Biochemist: The target is a MarR family transcriptional regulator from Halobacteria, and the binder is a nanobody.

Target sequence: MTRKYTQRDYVHMSVMRVRDWEFDARDIQTVIADDYDTEVSYETIRGALKTLREEGLLELTDDGNHYKRNF

Starting nanobody: EVQLVESGGGLVQAGGFLRLSCELRGSTLDDGNMAWFRQAPGKEREFVAGMVVYPYYAEFVKGRFTISRDNAKSTVYLQMSSLKPEDTAIYFCARSDSGGLYVRPEYFDYWGRGTQVTVSS

Structure prediction before any mutation:
């Protein structure tokens, strides 16, 4: 039986899979589409990434435009 | 039915170490996120460490604690070192059926009863 994931789950799983050291919401959207064959809106992704940063799991890069994992 | 059983707590002097265990019964570890939380008297339950594919840690414990798992035993461990009196708390094992990187208690579906860790100065 295939497990049903939430949109937030797809974002989190994609953050773990993205190959680039620094990434943005569009990179995550691409991973979701390519690896999970589903679509999550840019705004949902952006909000989830902001929450992960607020929780200390992501850091913004010096240019303020990309994230990197703090794990 | 899913059940989490913690063990390994106890009394230890500052600078010491402990290894906590959490056995998952009624499911397999591969199904979700396993995490450790702690609660000191008068405080809210707070995230310590979690593991899905990779471990992730709260800022305050990074470098001192290591989460790991043994799939064959359906068990997750928390190796604690360089213990401080402020680490004194009840430590809870938790599981989410999700694969996300969650740190808030409301995202975890199953909880153990906890194991007491007391660090004397």
């Amino acid at each position: 039986m295939t497990r049903k994931y939430t949109q937030r789950d797809y974002v989190h799983m994609s953050v773990m899979r993205v190959r680039d050291w620094e990434f943005d919401a569009r990179d995550i959207q691409t991973v979701i589409a390519d690896d999970y064959d589903t679509e999550v809106s840019y705004e949902t992704i952006r909000g989830a990434l902001k929450t992960l940063r607020e929780e200390g799991l992501l850091e913004l890069t010096d240019d303020g435009n990309h994230y990197k994992r703090n794990f | 039915e899913v059940q989490l059983v913690e063990s390994g707590g106890g009394l230890v002097q500052a600078g010491g170490f402990l290894r906590l265990s959490c056995e998952l019964r009624g499911s397999t570890l591969d199904d979700g996120n396993m995490a450790w939380f702690r609660q000191a008297p008068g405080k809210e339950r707070e995230f310590v460490a979690g593991m899905v594919v990779y471990p992730y840690y709260a800022e305050f414990v990074k470098g001192r604690f290591t989460i790991s798992r043994d799939n064959a035993k359906s068990t997750v461990y928390l190796q604690m070192s360089s213990l401080k009196p402020e680490d004194t708390a009840i430590y809870f094992c938790a599981r989410s059926d999700s694969g996300g990187l969650y740190v808030r208690p409301e995202y975890f579906d199953y909880w153990g009863r906890g194991t007491q860790v007391t660090v004397s100065s």

How does the starting design sit on the target?

Structural biologist: It binds in the model through CDR2 and CDR3. With each chain numbered sequentially, not by an antibody scheme, Val52 of CDR2 lies against target Met16, and Tyr56 against target Leu57 and Phe71. In CDR3, Leu101 also meets target Met16 and Phe71, while its backbone hydrogen-bonds to target His12.

The rest of CDR3 adds polar links. Ser98 and Tyr102 hydrogen-bond to target Asp9, and the backbone of Asp97 to target Arg3. Val103 rests on target Glu55, with which Arg104 forms a salt bridge. Tyr102 and Tyr107 lean on target Arg8.

All the structures and outcomes here are computed predictions, and none has been confirmed by experiment.

Biochemist: What happens with serine in place of Thr28, in the nanobody's CDR1?

Structural biologist: That mutation is expected to reduce affinity. Thr28 has no stable contact with the target, and the serine design cannot be placed reliably, so the contacts don't explain the loss. The starting design remains the parent, the best so far and the one on which mutations are made.

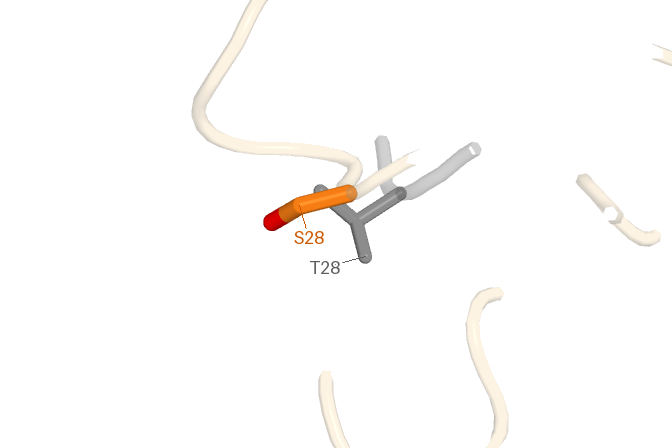
Serine in place of binder Thr28, with the old side chain gray and the new one orange; target residues, blue in close-ups, are too distant to appear. Only one of the repeated predictions is pictured each time, with dashes for its possible hydrogen bonds; the text follows the consensus of the predictions, so the two can differ.

Biochemist: And glutamate in place of Gly100, in CDR3?

Structural biologist: Affinity is expected to fall, so glycine stays. Gly100 only grazes target Asp9 and His12. There is no dependable structure for the mutant, but a long acidic side chain could crowd the loop and be repelled by that aspartate.

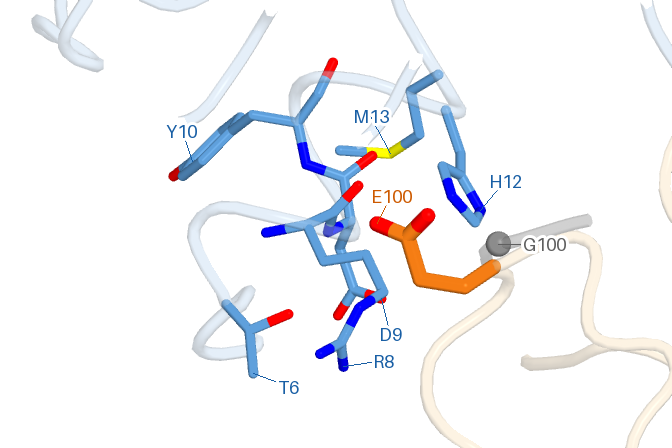
Glutamate in place of binder Gly100, overlaid on the parent's pose near target Arg8, Asp9, His12 and Met13.

Biochemist: What about asparagine in place of Tyr56 together with phenylalanine in place of Gly99?

Structural biologist: The pair is expected to reduce affinity and is dropped. In the parent, Tyr56 covers the hydrophobic target residues Leu57 and Phe71, and Gly99 brushes target Arg3, Met13 and Met16. Asparagine may give up that cover, or phenylalanine may be too bulky. The mutant's placement is uncertain, and neither mutation can be blamed separately.

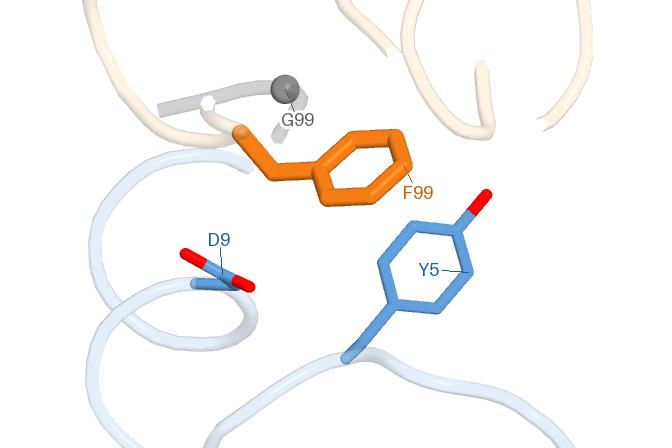
Phenylalanine in place of binder Gly99, with target Tyr5 and Asp9.

Biochemist: How does leucine in place of Ser98 fare?

Structural biologist: Predicted affinity is about unchanged. The hydrogen bond to target Asp9 gives way to packing against target Tyr5, Asp9 and Met13. Binder Tyr54 reaches target Phe71, and Leu101 adds a main-chain hydrogen bond with target His12 and contact with target Leu52. However, Val103 leaves target Glu55, and Tyr107 leaves target Arg8. The gains and losses seem to cancel, and the parent keeps serine.

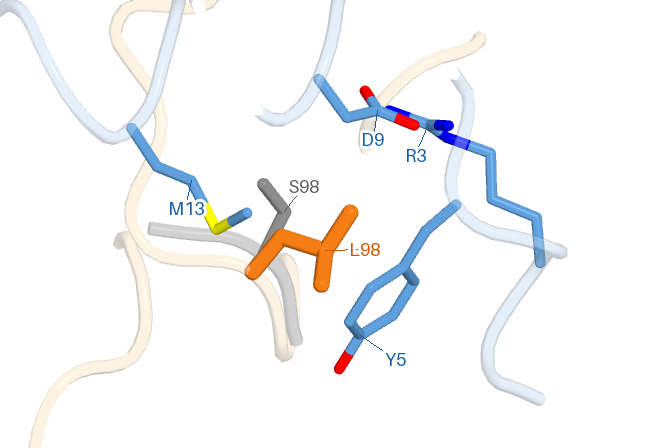
Leucine in place of binder Ser98, with the parent overlaid on the new pose beside target Arg3, Tyr5, Asp9 and Met13.

Biochemist: And tryptophan in place of Ser98?

Structural biologist: This design is expected to reduce affinity and is set aside. It yields no trustworthy pose. The large ring may not fit where serine's small hydroxyl reaches target Asp9.

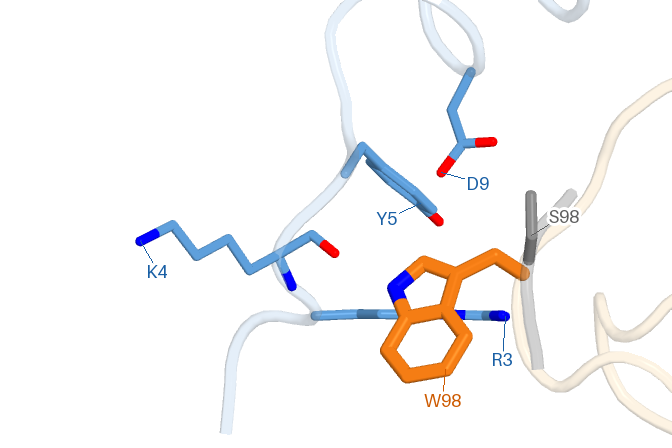
Tryptophan in place of binder Ser98, overlaid on the parent's pose near target Arg3, Lys4, Tyr5 and Asp9.

Biochemist: What does lysine in place of Ser98 do?

Structural biologist: It lowers the expected affinity too, so serine remains. Lysine could in principle pair with target Asp9, serine's partner, but no reliable structure shows that. Its length, or its charge near target Arg3, may count against it.

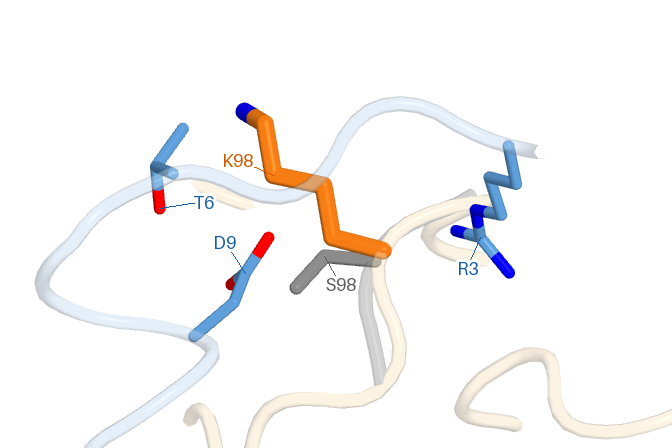
Lysine in place of binder Ser98, overlaid on the parent's pose near target Arg3, Thr6 and Asp9.

Biochemist: Over in CDR2, what about valine in place of Pro55?

Structural biologist: That is expected to enhance affinity, and this design becomes the parent. Valine, like proline, makes only glancing contact with target Phe71, but the neighbouring binder Tyr54 now settles against that ring. The benefit may be indirect, with the removal of proline's backbone constraint letting the loop present its tyrosine better.

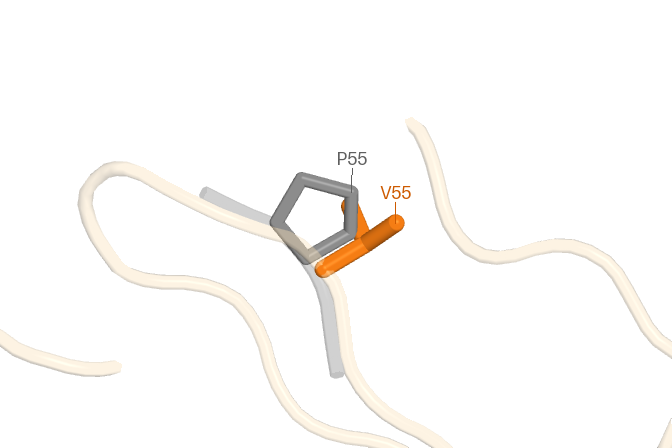
Valine in place of binder Pro55, with no target residue near enough to be drawn.

Biochemist: With Val55 in the parent, how does leucine in place of Ser98 do?

Structural biologist: Here it is expected to reduce affinity sharply, and it is not kept. Leucine cannot make serine's hydrogen bond to target Asp9, and the complex is too uncertain to show any compensating packing. The contacts don't reveal why a CDR2 mutation alters its effect so much.

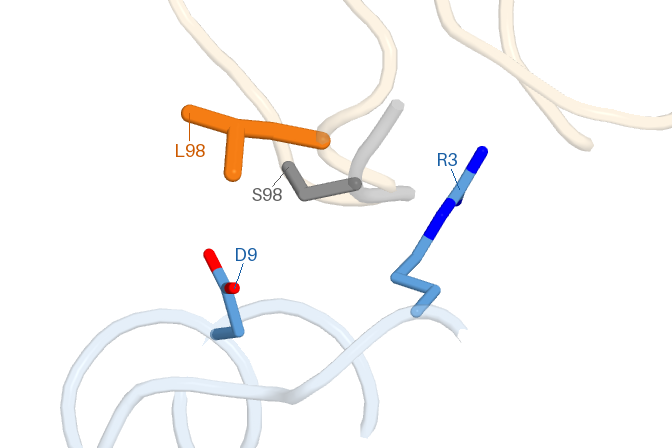
Leucine in place of binder Ser98, with target Arg3 and Asp9.

Biochemist: And alanine in place of Val103, in CDR3?

Structural biologist: A large reduction in affinity is expected, so the parent stands. Val103 rests against target Glu55, and trimming it to a methyl group may remove that support, though the mutant has no clear pose to confirm it.

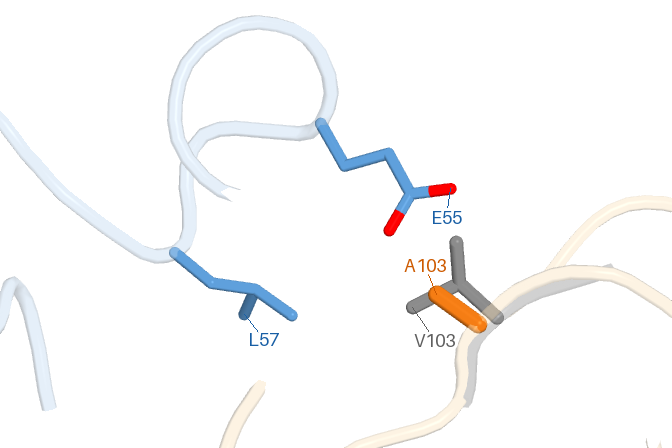
Alanine in place of binder Val103, with target Glu55 and Leu57.

Biochemist: What comes of proline in place of Gly99 plus alanine in place of Leu101?

Structural biologist: Together they are expected to reduce affinity greatly, and the design is discarded. In the parent, Gly99 skims target Met13 and Met16, while Leu101 lies against target Met16 and Phe71. Alanine would offer much less hydrophobic surface, and proline would restrict the backbone. This design has no reliable pose and cannot by itself separate the two effects.

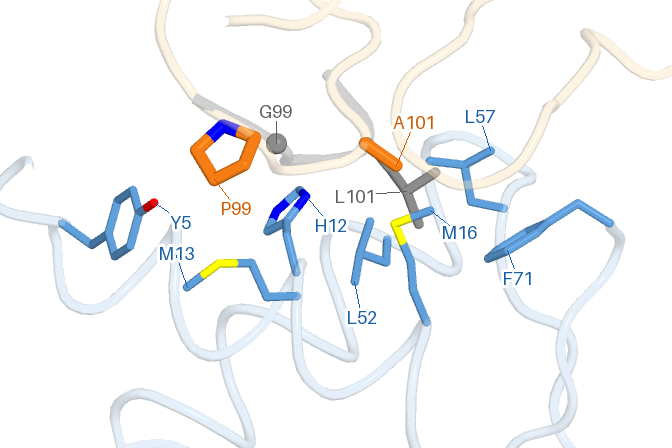
Proline in place of binder Gly99 and alanine in place of Leu101, with target residues including Tyr5, Met13, Met16 and Phe71.

Biochemist: And proline in place of Gly99 alone?

Structural biologist: It is expected to enhance affinity greatly, and it joins Val55 in the parent. Where glycine hardly reached the surface, the proline ring fits against target Tyr5 and Met13. Lys62 in the nanobody's framework also gains a hydrogen bond to target Asn70. Proline plausibly supplies nonpolar contact while stiffening the loop. The comparison also points to alanine at 101 as the damaging half of the previous pair.

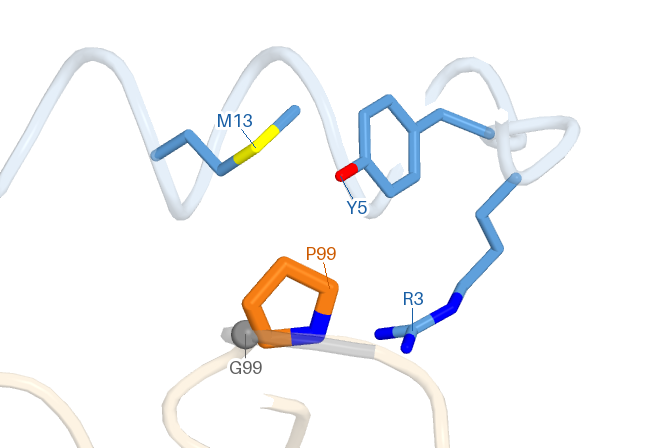
Proline in place of binder Gly99, with target Arg3, Tyr5 and Met13.

Biochemist: Next to Pro99, what does leucine in place of Ser98 give?

Structural biologist: The expected affinity drops steeply, so the parent is unchanged. Leucine trades the hydrogen bond to target Asp9 for packing against target Arg3 and Asp9, and Tyr102 loses contact with target Arg8. A nonpolar side chain with only charged partners is probably a poor exchange.

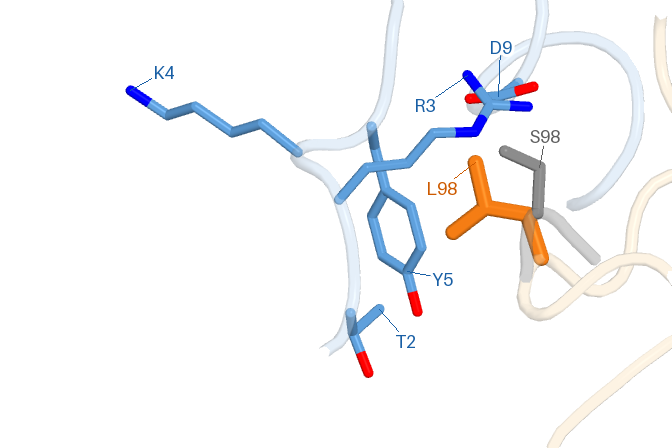
Leucine in place of binder Ser98, with target Thr2, Arg3, Lys4, Tyr5 and Asp9.

Biochemist: How about alanine in place of Val103 on this parent?

Structural biologist: That mutation is again expected to reduce affinity strongly and is not retained. Valine touches target Glu55, whereas alanine finds no lasting contact. Arg104 gains a salt bridge to that glutamate relative to this parent, but apparently it does not make up for the lost packing.

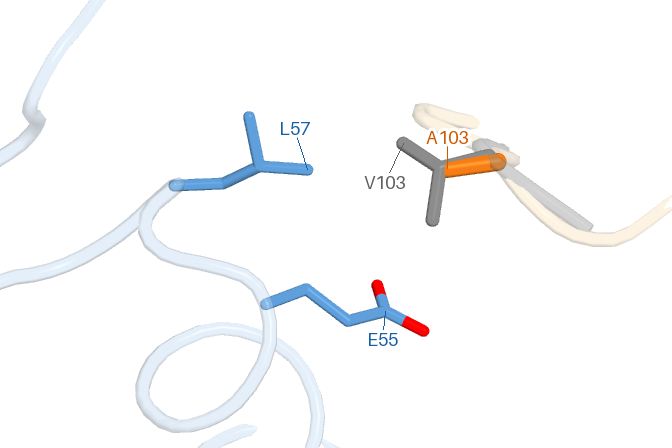
Alanine in place of binder Val103, beside target Glu55 and Leu57.

Biochemist: What if the design has both leucine in place of Ser98 and alanine in place of Val103?

Structural biologist: The combination is expected to enhance affinity, although each mutation alone is strongly unfavorable on the same parent. Both are carried forward.

The nanobody shifts on the target. Leu98 gives up serine's hydrogen bond and lies against target Tyr5, Asp9 and Met13, while position 103 moves from target Glu55 to target Leu57. In CDR2, Tyr54 gains contact with target Arg69, and Tyr56 with target Met16 and Phe71. The costs are the bond from binder Lys62 to target Asn70, and the contacts of Pro99 with target Tyr5 and Tyr102 with target Arg8.

My inference is that enlarging one side chain while shrinking the other allows a seating in which both find nonpolar partners.

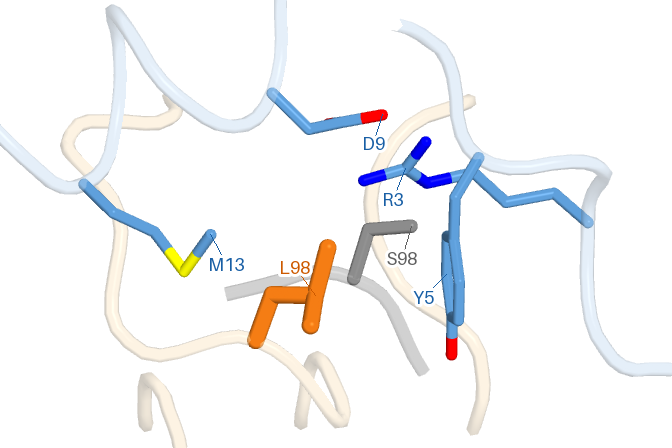
Leucine in place of binder Ser98, with target Arg3, Tyr5, Asp9 and Met13.

Biochemist: From there, what about serine in place of Leu98, with histidine in place of Tyr107?

Structural biologist: Those mutations are expected to reduce affinity by a wide margin, and neither is kept. In the parent, Leu98 contacts target Tyr5, Asp9 and Met13, and Tyr107 lies along target Arg3 and hydrogen-bonds to it through the backbone. Serine may forfeit the nonpolar packing, and histidine offers the arginine a smaller ring. The new pose is unresolved, as is each mutation's share of the loss.

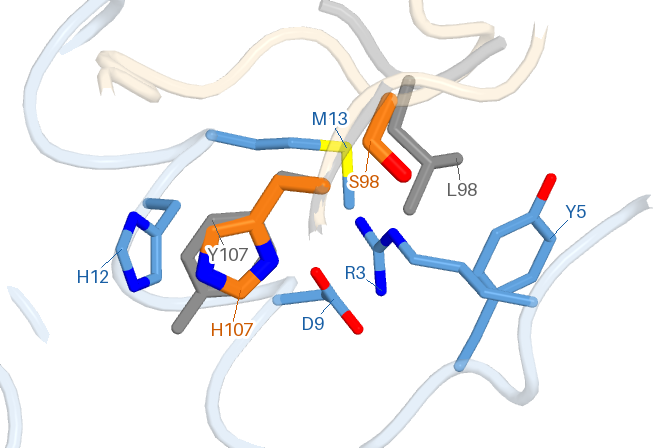
Serine in place of binder Leu98 and histidine in place of Tyr107, overlaid on the parent's pose near target Arg3, Tyr5, Asp9, His12 and Met13.

Biochemist: And histidine in place of Leu101?

Structural biologist: Much lower affinity is expected, so leucine stays. In the parent it nestles among target Val15, Met16, Leu52, Leu57, Leu58 and Phe71, with its backbone hydrogen-bonded to target His12. The mutant cannot be positioned with confidence, but a flat, polar ring probably suits this hydrophobic pocket poorly, just as alanine is probably too small for it.

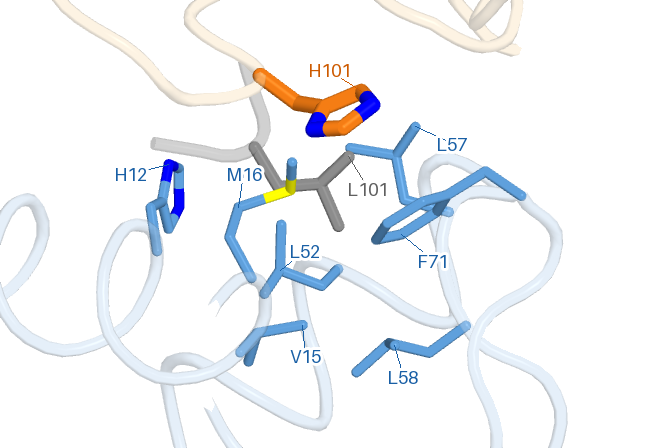
Histidine in place of binder Leu101, with target His12, Val15, Met16, Leu52, Leu57, Leu58 and Phe71.

Biochemist: Which design comes out best overall?

Structural biologist: The nanobody with valine in place of Pro55, leucine in place of Ser98, proline in place of Gly99 and alanine in place of Val103. Its interface is predicted with confidence, and the mutations together are expected to enhance affinity greatly over the start.

Final nanobody: EVQLVESGGGLVQAGGFLRLSCELRGSTLDDGNMAWFRQAPGKEREFVAGMVVYVYYAEFVKGRFTISRDNAKSTVYLQMSSLKPEDTAIYFCARSDLPGLYARPEYFDYWGRGTQVTVSS

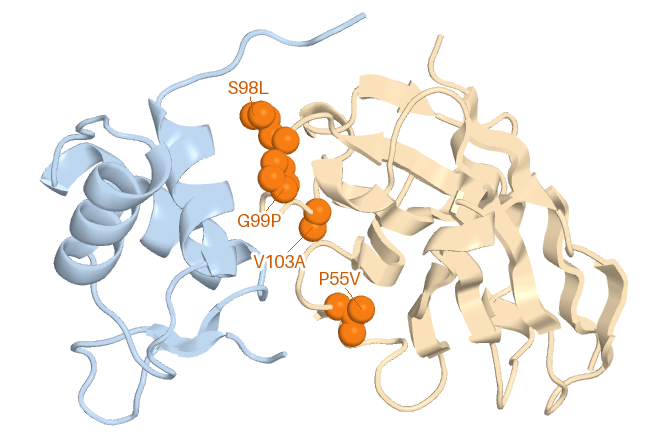
The whole final complex, with the target pale blue, the binder pale orange and the side chains that differ from the start as orange spheres.

Biochemist: So what does this target want from a binder?

Structural biologist: The predictions favor a hydrophobic centre with a polar rim. At the centre, Leu101 fills the pocket around target Met16 and Phe71, its backbone held by target His12. CDR2 covers the adjoining surface with Val52, Val53, Tyr54 and Tyr56, and does better with valine than proline at 55. A compact proline at binder position 99 sits against target Met13. Leu98 and Ala103 are favored as a pair, reaching target Tyr5 and Met13 from one position and target Leu57 from the other.

At the final design's rim, Tyr102 hydrogen-bonds to target Arg3 and Asp9, Tyr107 and Asp109 also hold that arginine, Arg104 lies against target Glu55, and binder Tyr54 and Lys62 bond to target Arg69 and the backbone of target Asn70, respectively. These roles are modelled, but no single mutation tests them.

The predictions argue against alanine or histidine at binder position 101, glutamate at 100, tryptophan or lysine at 98, serine at 28, and introducing either Leu98 or Ala103 without the other.